Researcher: The target is a peptidase, or possibly one domain of it: MIASFRHKGLKKLYEQGDRSKIAADYADKIERILARLDQAADPADMDLPGYRLHGLKGDLKGFWSVTVSGNWRIIFRFDDGHADDVDLIDYH

The starting nanobody, numbered sequentially along its chain, is: QVQLQESGGGLVQAGGSLRLSCAASGNVGGISTMGWYRQAPGKEREFVAGINERKTGYADSVKGRFTISRDNAKNTVYLQMNSLKPEDTAVYYCAARVASEIRLYWGQGTQVTVSS

Computed backbone of the complex, before any changes:
């Protein structure tokens, strides 16, 4: 399960299936990423082709990142079987 | 469609125990994850515990006191709540996720009130 979100649009999508706060071009990819993250036992389960899974440093230390498209990333913490602080960021 | 029915809520003294149940019905064959959330007055709904075929997970505030379990034959999830504290007072919602869908299905909620 995903325990918490920083991004309210991702929260609405996950909890209610409401895509209205998510860009249409990315919505299908975002749903696939969230579906995988929901079932993940650890961050390594997110290591799929094209996801470019990696840990972040600095202000985002403790976060993992996967690529949505272009500069857009889904970032998350992972704590004992659940994802936390899930966010969607534009990483220029 | 999936319907969720919670039961087992009530009033309990601090230090006491309760066991919540959530029975799933309808198109239950695709349920991949079940869990519990809670909402106290004036707060956002927060994760409590979840279970899937691979793992259980708990919010830090309940870890060691609450245990989630699932009976797959009955499509029922349970939350054993021990060492209850007044801050555990909330409406407890059952949630389920169907693997082919992104959204959660929600029960109507059951009130848990822990008195000092």
């Amino acid at each position: 399960m995903i325990a918490s979100f920083r991004h309210k649009g991702l929260k609405k999508l996950y909890e209610q299936g409401d895509r209205s706060k998510i860009a249409a071009d990315y919505a299908d990819k975002i749903e696939r990423i969230l579906a995988r993250l929901d079932q993940a036992a650890d961050p390594a389960d997110m290591d799929l082709p094209g996801y470019r899974l990696h840990g972040l440093k600095g202000d985002l230390k403790g976060f993992w990142s996967v690529t949505v498209s272009g500069n857009w990333r889904i970032i998350f913490r992972f704590d004992d079987g659940h994802a936390d602080d899930v966010d969607l960021i534009d990483y220029h | 469609q999936v319907q969720l029915q919670e039961s087992g809520g009530g009033l309990v003294q601090a230090g006491g125990s309760l066991r919540l149940s959530c029975a799933a019905s309808g198109n239950v064959g695709g349920i991949s994850t079940m869990g519990w959330y809670r909402q106290a007055p004036g707060k956002e709904r927060e994760f409590v515990a979840g279970i899937n075929e691979r793992k259980t997970g708990y919010a830090d505030s309940v870890k060691g006191r609450f245990t989630i379990s699932r009976d797959n034959a009955k499509n029922t999830v349970y939350l054993q709540m021990n060492s209850l504290k007044p801050e555990d007072t909330a409406v407890y919602y059952c949630a389920a996720r169907v693997a082919s869908e992104i959204r959660l299905y929600w029960g109507q909620g059951t009130q848990v009130t822990v008195s000092s």

Modeller: All structures and outcomes here come from a structural model, so they are plausible predictions that no measurement has verified.

Researcher: Take T33S+L104N. In CDR1, T33 contacts target M1 and hydrogen-bonds to D38 and Q39. In CDR3, L104 lies against target Y14 and E15, with backbone bonds to both.

Modeller: This design is predicted to bind more tightly and becomes the template. S33 only grazes D38, while N104 keeps the contact and backbone bond with E15. Binder R97 now rests against Y14 and bonds to its backbone, perhaps using room the leucine vacates.

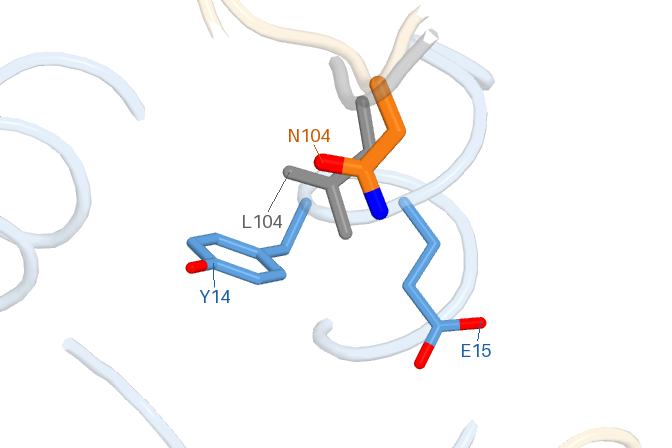
L104N beside target Y14 and E15, with the old side chain gray, the new one orange and target residues blue. The close-ups each come from a single predicted structure, whose polar contacts are dashed; the text goes by what most predictions agree on, which may be fewer bonds.

Researcher: What about I51W+I102F? I51 in CDR2 only brushes target M1, and I102 in CDR3 now meets target L13 and E31.

Modeller: Predicted binding tightens, and both substitutions join the template. W51 stays marginal, but F102 reaches L13, Y14, E31, L34 and A35, as the isoleucine did at the start. A flat, nonpolar ring plausibly suits this largely hydrophobic patch between helices, though W51 may also contribute.

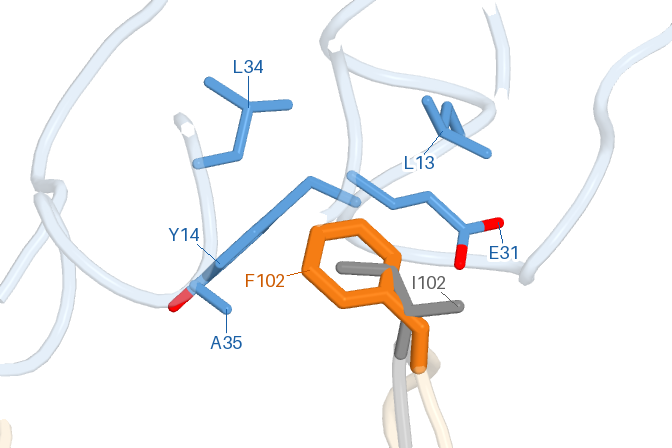
I102F with target L13, Y14, E31, L34 and A35.

Researcher: And W51L+R103L? W51 skims target M1, and CDR3's R103 skims target Y14 through G17.

Modeller: The pair is predicted to bind more weakly, so the template stays. L51 remains peripheral and L103 has no lasting contact. Arginine may offer a loose attraction to E15, but these faint contacts explain little.

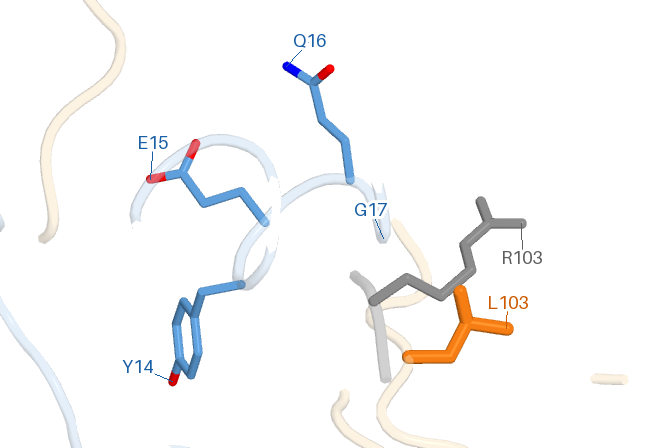
R103L near target Y14, E15, Q16 and G17.

Researcher: Consider G57N+R97L. G57 in CDR2 grazes target M1 and H82. R97 in CDR3 has its Y14 contacts and a salt bridge to target D38.

Modeller: Binding is expected to be much weaker. N57 bonds to M1's backbone and meets H82, but L97 merely leans on D38, and binder N104 loses its E15 backbone bond. Leucine offers no polar partner for D38 or Y14, which may outweigh the gains.

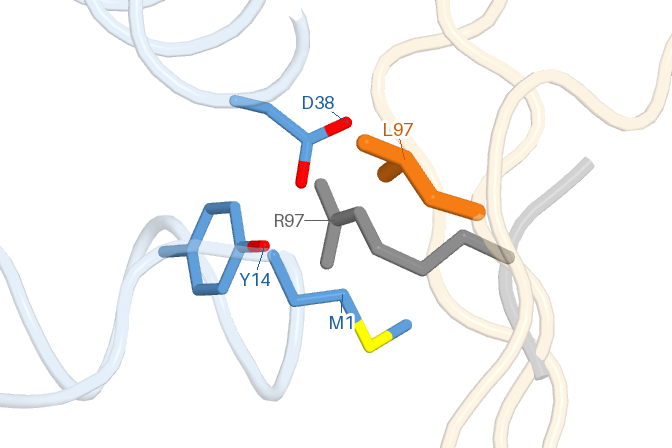
R97L with target M1, Y14 and D38.

Researcher: How does R103S+N104H fare? R103 sits loosely beside target Y14 through G17, and N104 pairs backbones with E15.

Modeller: It is predicted to bind far more weakly. S103 makes no stable contact. H104 touches Y14 and E15 but bonds to Y14's backbone instead, while binder F102 loses Y14 and A35. The loop probably shifts, unseating the phenylalanine.

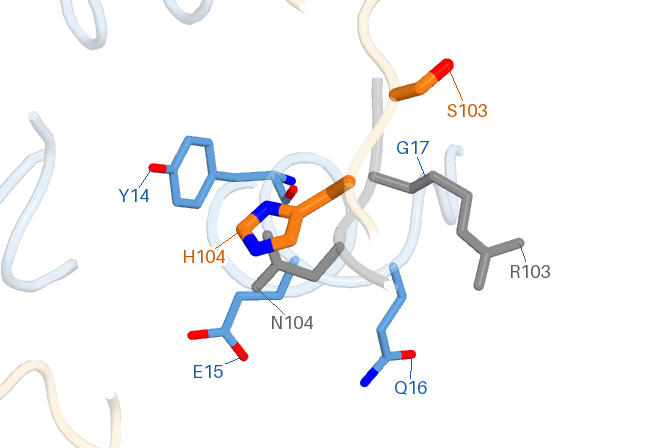
R103S+N104H beside target Y14, E15, Q16 and G17.

Researcher: In CDR2, what of N52F+K55Y? N52 bonds to target D38's backbone, and K55 rests against target G81.

Modeller: The model predicts much weaker binding. F52 meets M1 and Q39, and Y55 meets A41 and G81, but the D38 bond goes, as does binder R54's salt bridge with target D45. Two rings seem a poor exchange for those polar links.

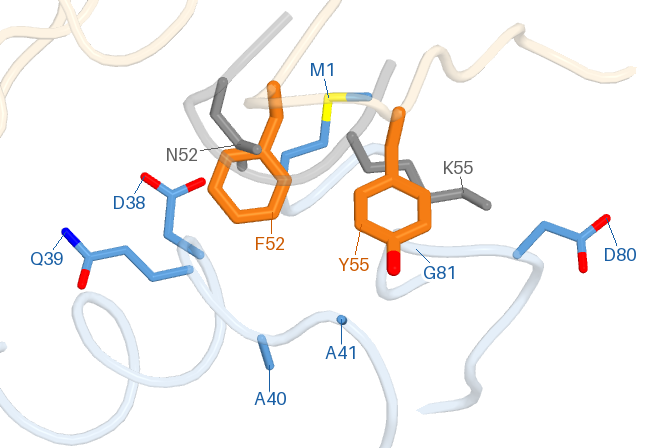
N52F+K55Y among target M1, D38, Q39, A40, A41, D80 and G81.

Researcher: Take G50L+N104K. G50 in CDR2 just reaches target M1, while N104 holds E15.

Modeller: Predicted binding is far weaker, and the model cannot settle on a placement, so there are no contacts to trust. Either larger side chain could crowd the interface, even though lysine complements E15's charge.

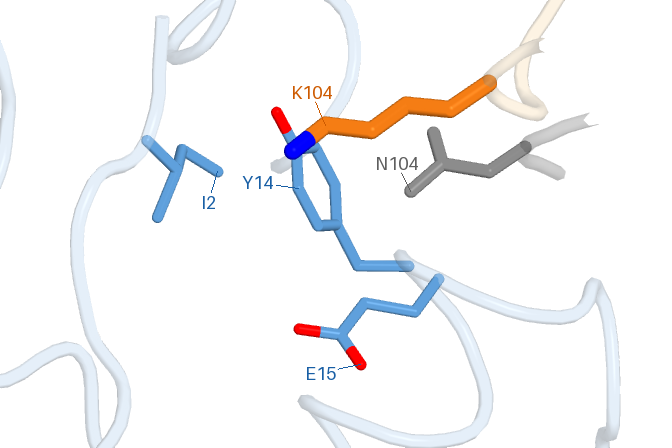
N104K with target I2, Y14 and E15.

Researcher: What happens with W51P+F102W? W51 brushes target M1, and F102 covers the target patch around L13 and L34.

Modeller: This design is expected to bind much more weakly. P51 gains contact and a backbone bond with M1. W102 bonds to G17 through its backbone but loses L13 and Y14, and binder W106 leaves E15. Tryptophan may sit awkwardly, or proline may distort CDR2.

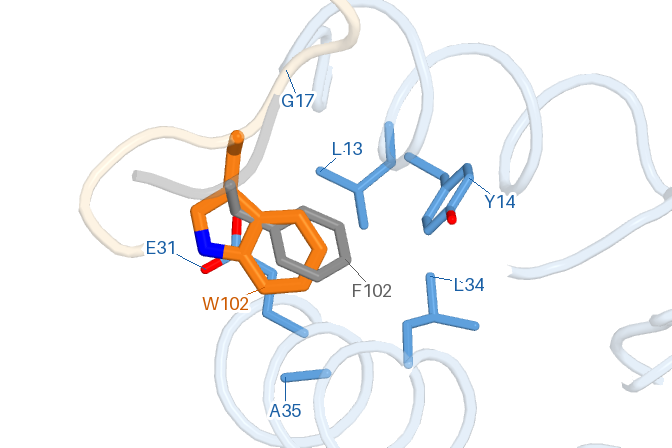
F102W with target L13, Y14, G17, E31, L34 and A35.

Researcher: And G57Y+F102M? G57 lies lightly by target M1 and H82, and F102 occupies that same patch.

Modeller: Much weaker binding is predicted. Y57 meets G81 and H82, and M102 keeps the patch contacts and adds a backbone bond to G17, although binder W106 loses E15. The contacts hardly explain the drop. Glycine's flexibility or phenylalanine's rigid shape may matter.

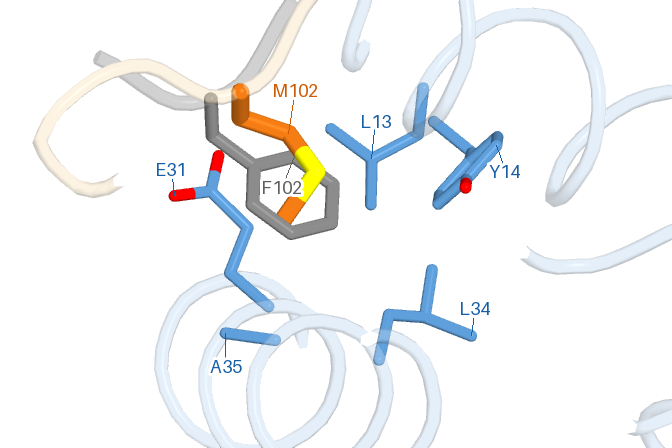
F102M with target L13, Y14, E31, L34 and A35.

Researcher: Consider R97L+F102L. R97 links target Y14 and D38, while F102 contacts L13, Y14, E31, L34 and A35.

Modeller: The pair is predicted to bind far more weakly. L102 keeps those neighbours, and L97 touches Y14 and D38 without bonding to either. Backbone bonds from binder R45 to target K11 and from N104 to E15 disappear. Hydrophobic contact alone seems insufficient here.

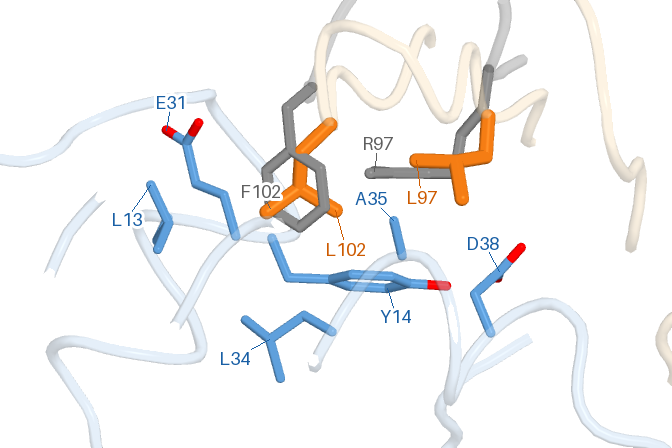
R97L+F102L with target L13, Y14, E31, L34, A35 and D38.

Researcher: How about Y58I+N104D? Y58 in CDR2 bonds through its backbone to target H82, as N104 does to E15.

Modeller: Binding is modelled as much weaker, with no reliable arrangement of the complex. Aspartate beside E15 would bring like charges together, a plausible cause, though the isoleucine could also be responsible.

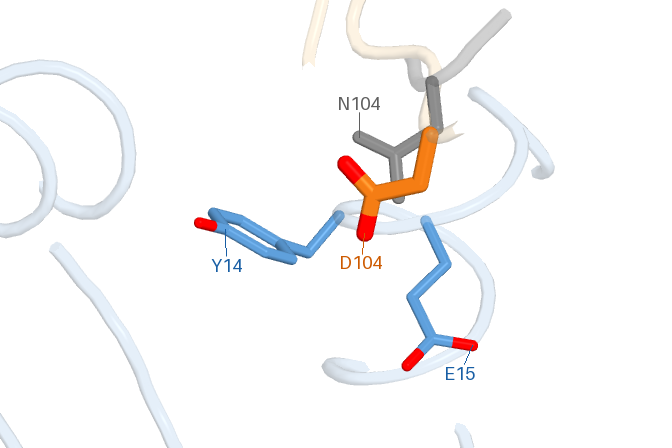
N104D beside target Y14 and E15.

Researcher: What does K55G do alone? The CDR2 lysine lies against target G81.

Modeller: It is predicted to bind more tightly, and G55 enters the template. The glycine only grazes M1, so added contact cannot explain the gain. It may let the loop turn more easily or relieve crowding near G81.

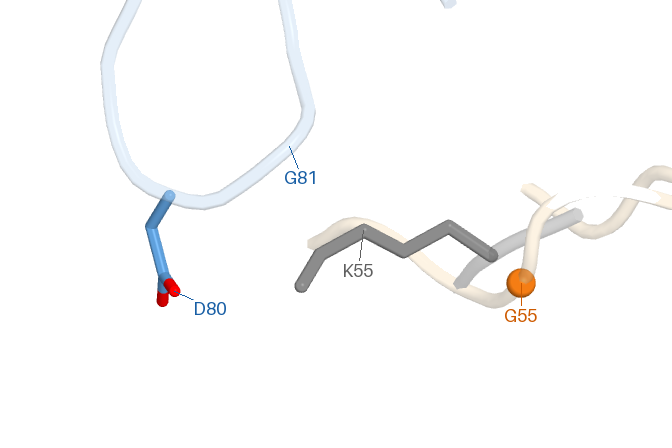
K55G near target D80 and G81.

Researcher: Take R97F+F102W. R97 bonds to target Y14 and D38, and F102 sits in the neighbouring patch.

Modeller: Predicted binding is far weaker. F97 touches both residues but cannot make arginine's bonds. W102 covers the patch and bonds to L13's backbone, yet binder R45, F47 and R54 lose links to target K11, M1 and Q39, respectively. The two rings may push the nanobody out of position.

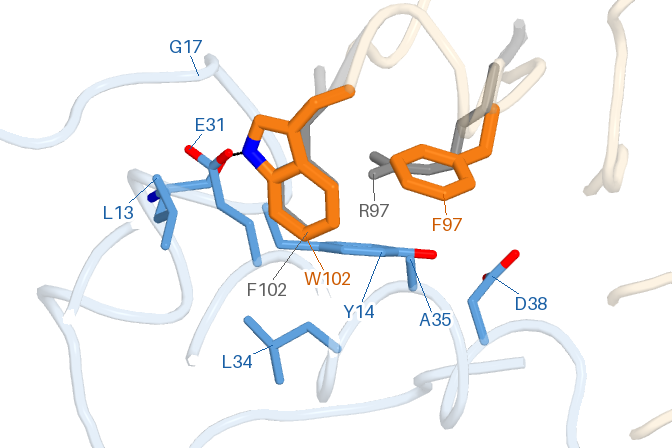
R97F+F102W with target L13, Y14, G17, E31, L34, A35 and D38.

Researcher: And Y58S, where the tyrosine has a backbone bond to target H82?

Modeller: It is predicted to bind about as tightly, and the template keeps Y58. Serine makes the same backbone bond, so the ring appears dispensable.

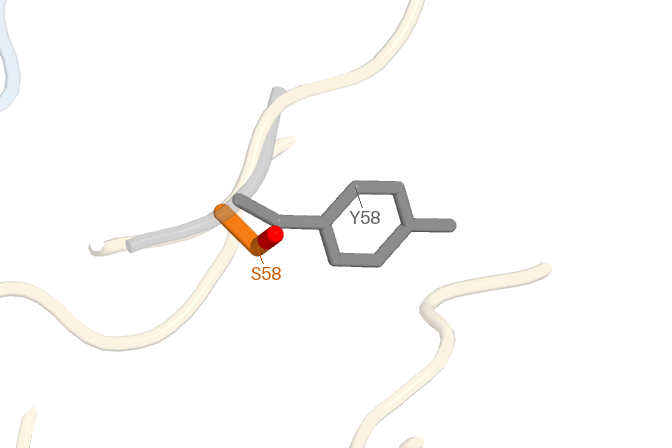
Y58S, with no target residue near enough to be drawn.

Researcher: What about G57E+R97H? G57 skims target M1 and H82, and R97 spans Y14 and D38.

Modeller: The model expects much weaker binding and finds no dependable way to seat the nanobody. Glutamate could be repelled by nearby target D80, while the shorter, mostly neutral histidine may struggle to replace arginine.

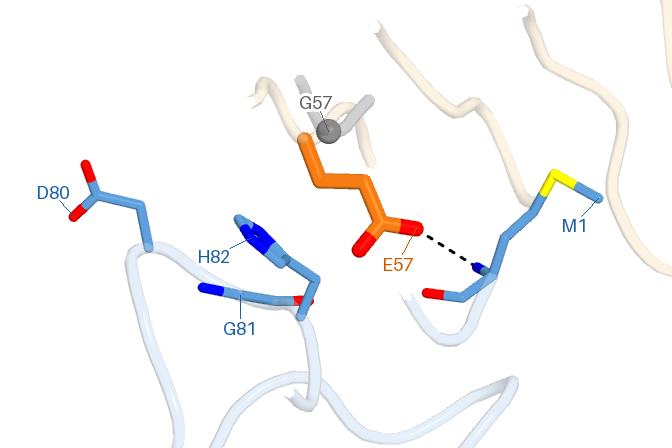
G57E with target M1, D80, G81 and H82.

Researcher: Consider F102L+R103H. F102 fills the target patch around L13 and L34, and R103 brushes Y14 through G17.

Modeller: This design is predicted to bind far more weakly. L102 retains only E31, H103 leans on Q16, and binder N52 and R54 lose their bonds to the backbones of target D38 and Q39. Poorer seating of CDR3 may loosen CDR2 as well.

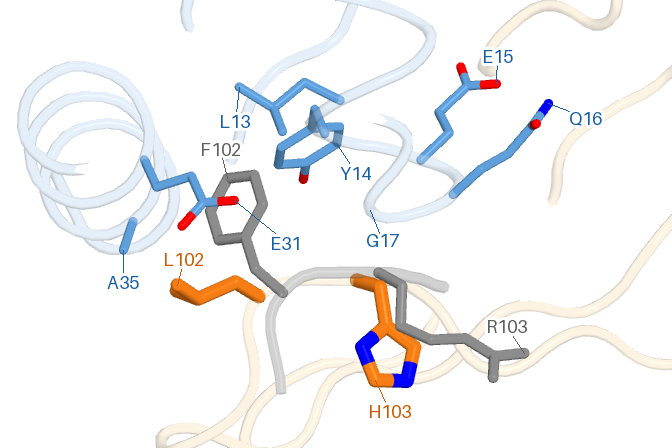
F102L+R103H with target L13, Y14, E15, Q16, G17, E31 and A35.

Researcher: How does W51F+R97Y do? W51 grazes target M1, and R97 has its Y14 contacts and D38 salt bridge.

Modeller: Predicted binding is essentially unchanged, and the template stands. F51 remains marginal, while Y97 lies against Y14, A35 and D38. Binder F102 loses L13, but S33 gains a bond to D38 and Y37 one to target I2's backbone. Such gains may offset the missing salt bridge, which therefore seems replaceable.

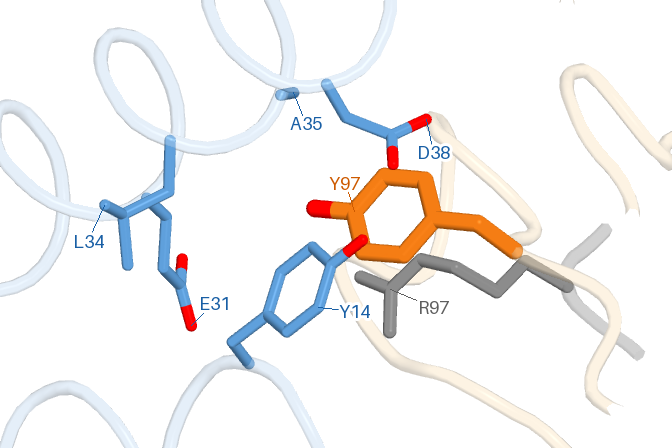
R97Y with target Y14, E31, L34, A35 and D38.

Researcher: Which design is best overall?

Modeller: The one carrying T33S+I51W+K55G+I102F+L104N, which is predicted to bind much more tightly than the start, with a confidently modelled interface: QVQLQESGGGLVQAGGSLRLSCAASGNVGGISSMGWYRQAPGKEREFVAGWNERGTGYADSVKGRFTISRDNAKNTVYLQMNSLKPEDTAVYYCAARVASEFRNYWGQGTQVTVSS

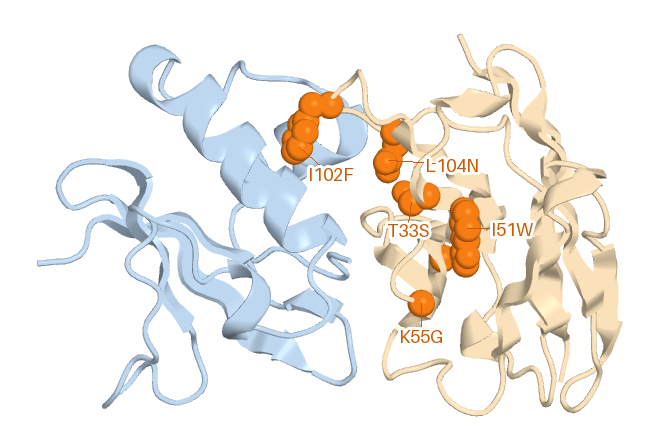
The final complex, with the target pale blue, the binder pale orange and side chains that differ from the start as orange spheres.

Researcher: What does this target want from a binder?

Modeller: In CDR3, the predictions favor phenylalanine at 102, against target L13, Y14, E31, L34 and A35. They favor arginine at 97, linking Y14 and D38, with tyrosine a possible alternative. A small, neutral asparagine suits 104, whose backbone pairs with E15.

In CDR2, they favor glycine at 55 and keeping N52 and R54 for polar links to target D38, Q39 and D45. Position 58 seems to need mainly its backbone bond to H82. In the framework, E44 and K63 form salt bridges with target K8 and D80, R45's backbone bonds to K11, F47 covers M1 and A3, and W106 rests against E15.

The predictions discourage replacing G50, G57, F102 or R103, placing charge or bulk at 104, and using a purely nonpolar side chain at 97. Those substitutions all come in pairs, so the blame for any one remains uncertain.